Mutations in a minibinder against polyphenol oxidase

The target is a chloroplastic-like polyphenol oxidase from Rosaceae.

Target sequence: MSETPPAFGESEAYAAAESTSKKVVELTEFPITMDSVISVTVPRPKKCRTKEEKEEEEEVLAIQGIEFVADELVKFDVHVNDDEDDLSRPDNSEFAGSFVYLPHRRKTVTTSLRLGITDLLDDLGADEDDSIKVTLVPKCVKRPVTIGKLKIEFLK

Starting binder sequence: QEEEEELVRYTLVIWPGEDGGGPPIYIYVDIDDPDEVEEAIERIVEALAEHIPEIDEEDVEDFKTLYEAVERVLERIEEERGSVYFELRREVQ

In silico complex, binder last:
Amino acid sequence: MSETPPAFGESEAYAAAESTSKKVVELTEFPITMDSVISVTVPRPKKCRTKEEKEEEEEVLAIQGIEFVADELVKFDVHVNDDEDDLSRPDNSEFAGSFVYLPHRRKTVTTSLRLGITDLLDDLGADEDDSIKVTLVPKCVKRPVTIGKLKIEFLK
Amino acid sequence: QEEEEELVRYTLVIWPGEDGGGPPIYIYVDIDDPDEVEEAIERIVEALAEHIPEIDEEDVEDFKTLYEAVERVLERIEEERGSVYFELRREVQ
Repeated sequence: MSETPPAFGESEAYAAAESTSKKVVELTEFPITMDSVISVTVPRPKKCRTKEEKEEEEEVLAIQGIEFVADELVKFDVHVNDDEDDLSRPDNSEFAGSFVYLPHRRKTVTTSLRLGITDLLDDLGADEDDSIKVTLVPKCVKRPVTIGKLKIEFLK
Repeated sequence: QEEEEELVRYTLVIWPGEDGGGPPIYIYVDIDDPDEVEEAIERIVEALAEHIPEIDEEDVEDFKTLYEAVERVLERIEEERGSVYFELRREVQ
């Protein structure tokens, strides 16, 4: 619900300090800077693959164009379907992996992360879905981290 | 080995779940000075302890190489959780 909170709200500052803000974005908004928790729906190329197909190719969440200045620790977590819209299954959301880049003297790094999610989607009961929700959770980010692109692909 | 310091990137990927499943933890470490290894080990243990509370920094004290420290961490995970899968890649930059 969009509202105009008090700009300087001295007493409301404590509520903002809880830092639970989450941005729901579209894939077309990428590249995007991850300065808060970001959630995006990502389409799957194919659902309900057979066991043979799953053994031959891994379903991979590809996070590309990860760019940051690497003089500070950069850490973020990736979750799939971690929303709590259905309280009857609050633990179906699952951690998909963690990105940790230890600080070094190099100024700017561009890299990528590929997370195999075939078994995760089966465990979540999401293998029947045309798309999944991907949530990026900054954990220790003192520098802006840009995410260039997200997609799901199959790799042999 | 020699005293010449080349920038080396280590990418450590650990699947700490049962039977080598579960979500991976990707840790990137750039090292160009042997004296940095001990600090890198401490940071790796910190990153892993969030997901693998059985790991203790004391288990990895006094190792001379990152590979030795990683092997000890993996032994600890296997003792507590059974099979574990990992990949350690070393690339000279």

Every structure and every effect on binding described here comes from computational prediction, not from measurement.

(1) E46K in the binder is likely on par with the reference, meaning the best design so far, here the starting one. Neither glutamate nor lysine at this site in helix 1 keeps in contact with the target, which may be why reversing the charge matters little. E46 stays.

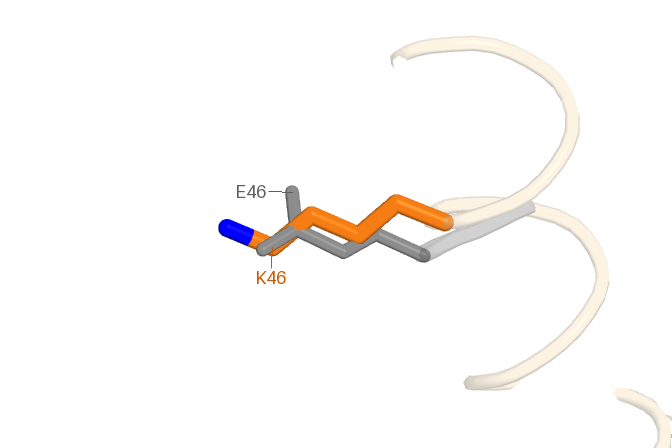
E46K, with the old binder laid onto the new pose, the old side chain gray and the new orange; target residues, otherwise blue, are too distant to be drawn. Here and below, any dashes link polar atoms that lie close in one sampled model; only those that persist from model to model count as bonds in the text.

(2) The Y28I mutant should bind the target more avidly than the reference. In binder strand 2, isoleucine still lies against target F99 and Y101 and keeps the backbone hydrogen bonds with V100 and L102. Tyrosine's bond to the target S112 backbone disappears, and binder R9 moves its hydrogen bond from target Y101 to T111. The site may prefer a wholly nonpolar side chain. Y28I is carried forward.

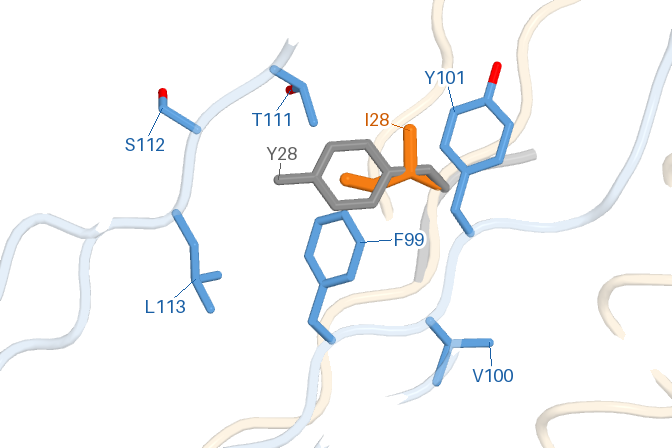
Y28I beside target F99, Y101, T111 and S112.

(3) The predicted outcome for P24V, compared with the reference, is a large loss. This loop proline forms a backbone hydrogen bond with target S98, whereas the mutant cannot be placed reliably on the target. Proline's ring plausibly holds the backbone in shape just ahead of strand 2. P24 is retained.

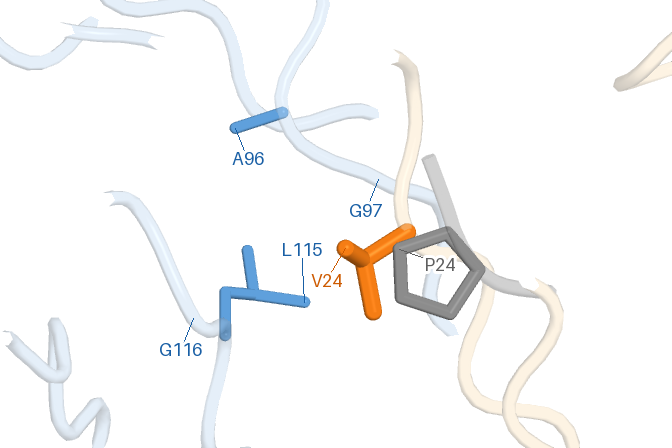
P24V near target A96, G97 and L115.

(4) With I28F, modelled binding improves relative to the reference. Phenylalanine preserves isoleucine's contacts and also reaches target T111. Binder R9 returns from T111 to target Y101, while binder I25 loses touch with target S98. An aromatic ring without tyrosine's hydroxyl appears to fill this site well, and F28 enters the reference.

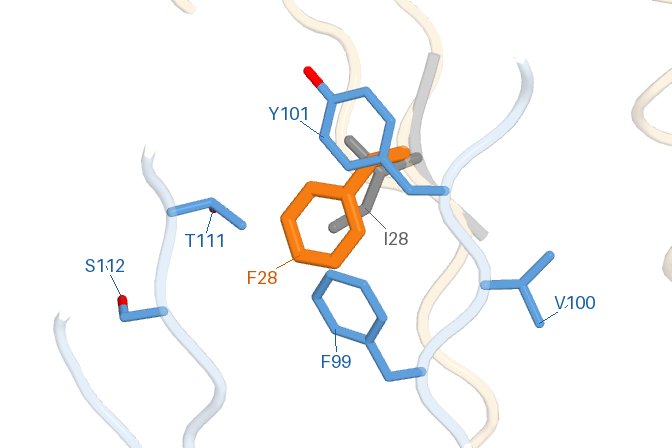
I28F with target F99, Y101 and T111.

(5) L7R and R9Q together likely make a poorer binder than the reference. Loop residue L7 only grazes target H104; arginine there meets target K107 and brings its positive charge near both K107 and R105. In strand 1, Q9 keeps R9's hydrogen bond to target Y101 but loses the packing against that ring and the bond to the T110 backbone. Repulsion, lost contacts or both could be responsible, and neither mutation is kept.

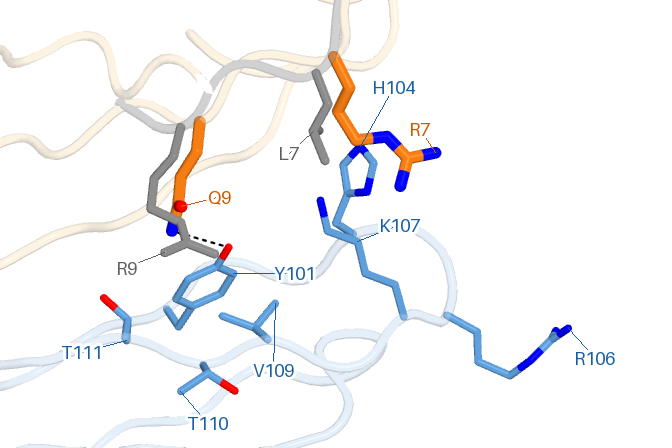
L7R and R9Q among target Y101, H104, K107 and T110.

(6) The R9F mutant should bind far less avidly than the reference. No dependable arrangement of the complex emerges. Phenylalanine cannot supply arginine's hydrogen bonds to target Y101 and the T110 backbone, suggesting that the position needs polar groups as well as bulk. R9 remains.

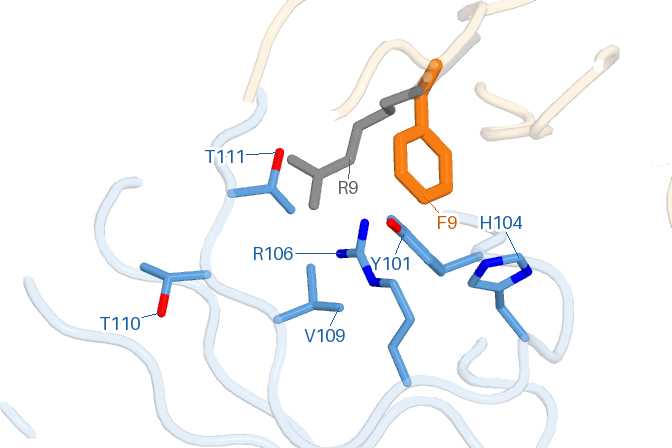
R9F beside target Y101, T110 and T111.

(7) For D32E with R43L, the computed outcome against the reference is a gain. Loop residue D32 rests against target H104, while the longer glutamate forms a salt bridge with R105. In helix 1, leucine keeps arginine's contact with target L102 and replaces a hydrogen bond to the P103 backbone with nonpolar packing. Binder E36 also gains a hydrogen bond to target H104. This mutant does not separate the two mutations, and both are carried forward.

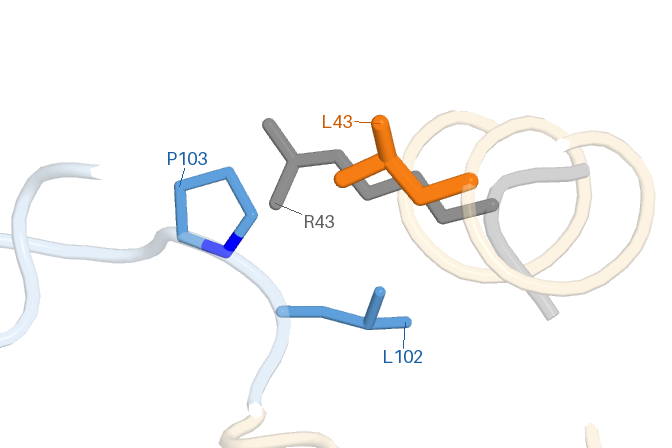
R43L next to target L102 and P103.

(8) With P23I and F28H, predicted binding deteriorates sharply relative to the reference. Loop residue P23 had lain against target F95 and A96, and F28 against F99, Y101 and T111; the mutant's placement is too uncertain to assign contacts. A looser loop or a more polar ring at position 28 could each be to blame. Both mutations are discarded.

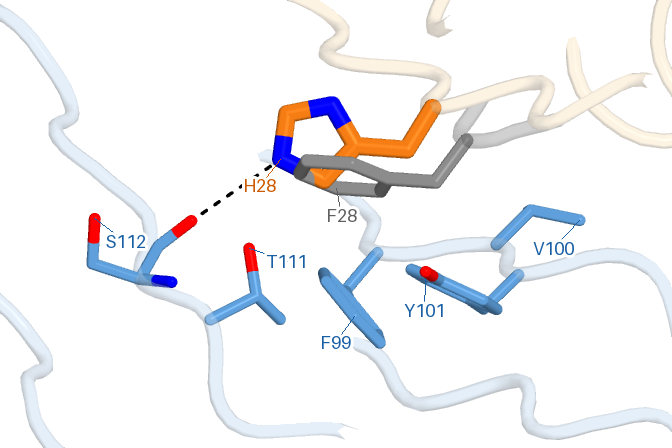
F28H with target F99, Y101 and T111.

(9) D30S likely gives a poorer binder than the reference. In strand 2, aspartate touches target Y101 and H104 and hydrogen-bonds to Y101, but serine keeps only the H104 contact. Binder E36 also loses its bond to H104. New contacts from binder A47 to target K75 and V100 apparently do not compensate, and D30 stays.

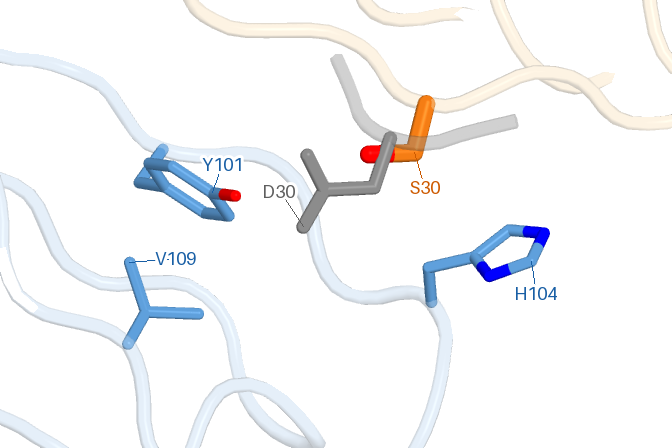
D30S near target Y101, H104 and V109.

(10) The E36L mutant should bind much less avidly than the reference. The helix 1 glutamate makes a hydrogen bond with target H104 and a salt bridge with R105, whereas leucine merely leans on H104. The binder shifts, separating its Y26 from the target R114 backbone and its I27 from target L102. The acidic group may therefore help set the binder's orientation. E36 is retained.

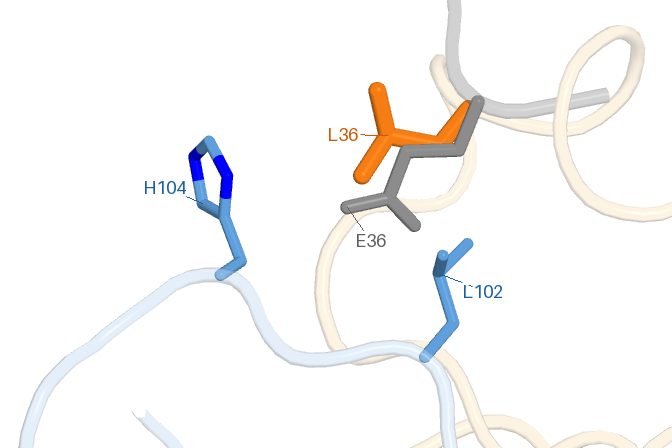
E36L with target L102 and H104, the old binder laid onto the new pose.

(11) The expected outcome for Y26T, set against the reference, is a gain. Threonine preserves the strand 2 backbone bonds with target S98 and V100 and the contact with L113, while giving up L115 and the bond to the R114 backbone. Binder I25 now reaches target F95. Threonine's branched side chain favors extended strands, which may outweigh the lost contacts. T26 joins the reference.

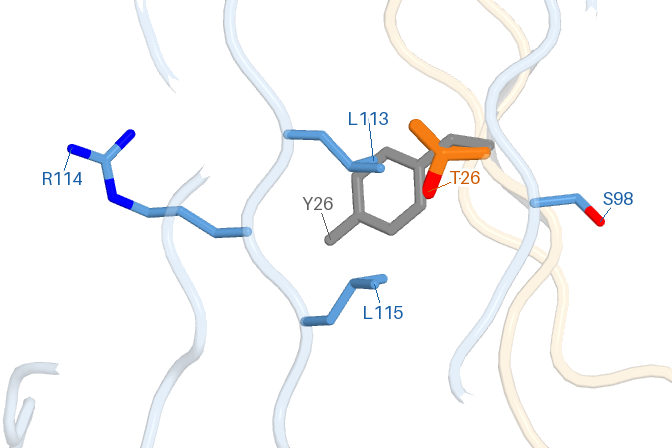
Y26T alongside target S98, L113, R114 and L115.

(12) With the reversion L43R, modelled binding deteriorates relative to the reference. Arginine touches target L102 and P103, where leucine in this reference touches only L102. Binder P24 gains target L115, but binder I25 parts from target F95 and S98. Tested alone, leucine is thus favored, perhaps because it suits this nonpolar patch better than a charged residue. L43 stays.

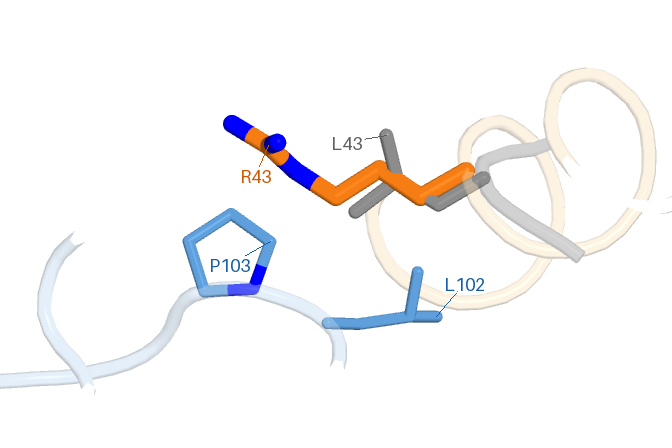
L43R beside target L102 and P103.

(13) R89Y in the binder is likely on par with the reference. The position lies in strand 3, where neither side chain engages the target consistently, so the exchange presumably leaves the interface alone. It is not adopted.

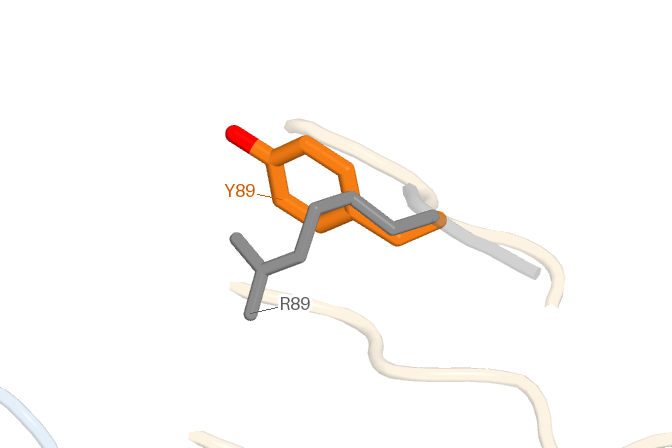
R89Y, with no target residue near enough to be drawn.

(14) The F28V mutant should bind far less avidly than the reference. Valine maintains the backbone pairing and the contacts with target F99 and Y101 but falls short of T111. Binder R9 lets go of target Y101 and binder L7 of target K107, although binder I44 gains target L102. The small side chain probably underfills the site and unsettles its neighbors. F28 is kept.

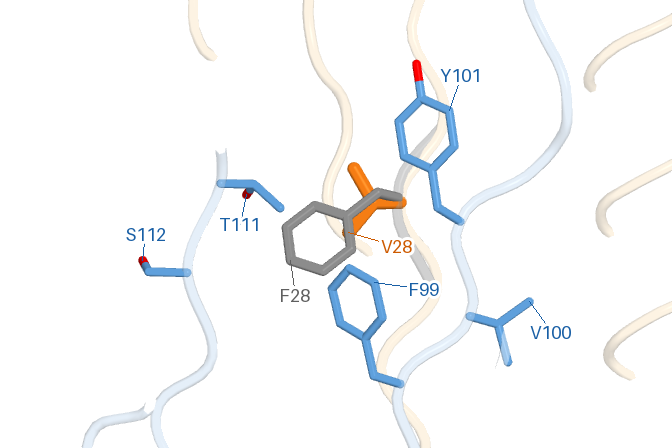
F28V among target F99, Y101 and T111.

(15) For D30S, tried again now that the reference carries T26, the predicted outcome is a large loss. Serine again touches target H104 and forfeits Y101. This time binder R9 also loses its packing with target Y101 and its bond to the T110 backbone, and binder L7 leaves target K107. The wider disruption may explain the heavier penalty. D30 remains.

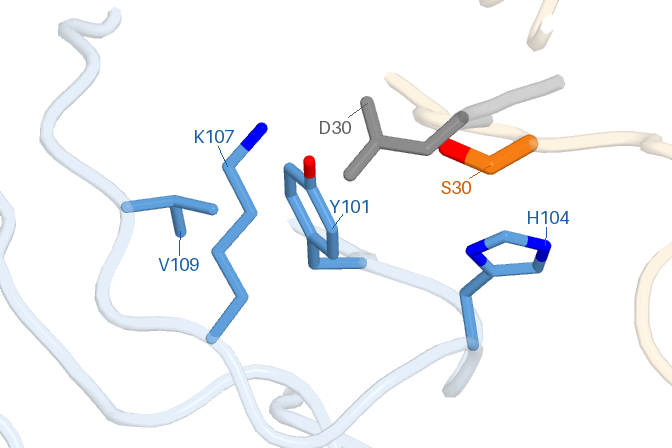
D30S with target Y101, H104, K107 and V109.

(16) With P24S, computed binding deteriorates relative to the reference. Serine makes the same backbone hydrogen bond with target S98, so the contacts do not explain the loss. A need for proline's rigidity would fit both this result and that of valine. P24 is retained.

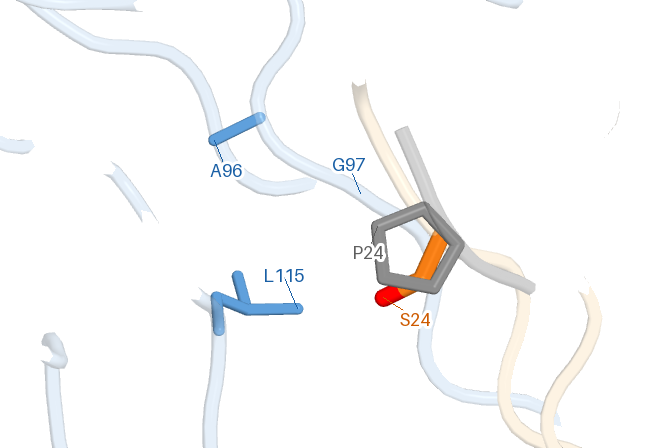
P24S near target A96, G97 and L115.

The best design overall is mutant 11, which differs from the start by Y26T, Y28F, D32E and R43L. It is predicted to bind far better than the starting design, and its interface is modelled with confidence.

Final binder sequence: QEEEEELVRYTLVIWPGEDGGGPPITIFVDIEDPDEVEEAIELIVEALAEHIPEIDEEDVEDFKTLYEAVERVLERIEEERGSVYFELRREVQ

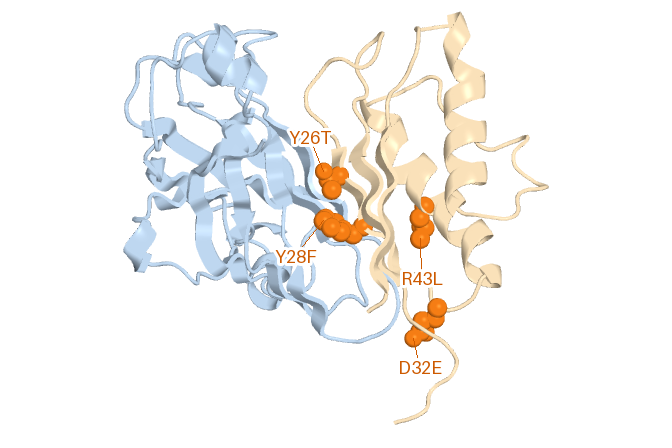
The whole final complex, with the target pale blue, the binder pale orange and the side chains that differ from the start as orange spheres.

Against this target, the predictions favor a binder that pairs its backbone with target S98, V100 and L102, here through positions 24, 26 and 28. Proline is preferred to valine or serine at 24, and threonine to tyrosine at 26. At 28, phenylalanine does best among the residues tried, offering a nonpolar ring to target F99, Y101 and T111. Hydrophobic contacts flank this pairing: binder P23 and I25 meet target F95, while binder I27, V29 and L43 gather around target L102.

The favored polar contacts come from binder R9 and D30, both bonded to target Y101, and from acidic residues facing target H104 and R105, namely E36 and E32, although E32 is never tested alone. Binder E50 adds a salt bridge to target K75. The predictions argue against replacing P24, shrinking F28, removing the charged groups at 9, 30 or 36, and restoring arginine at 43. Positive charge near target R105 and K107 may also be best avoided, though that evidence comes only from a double mutant.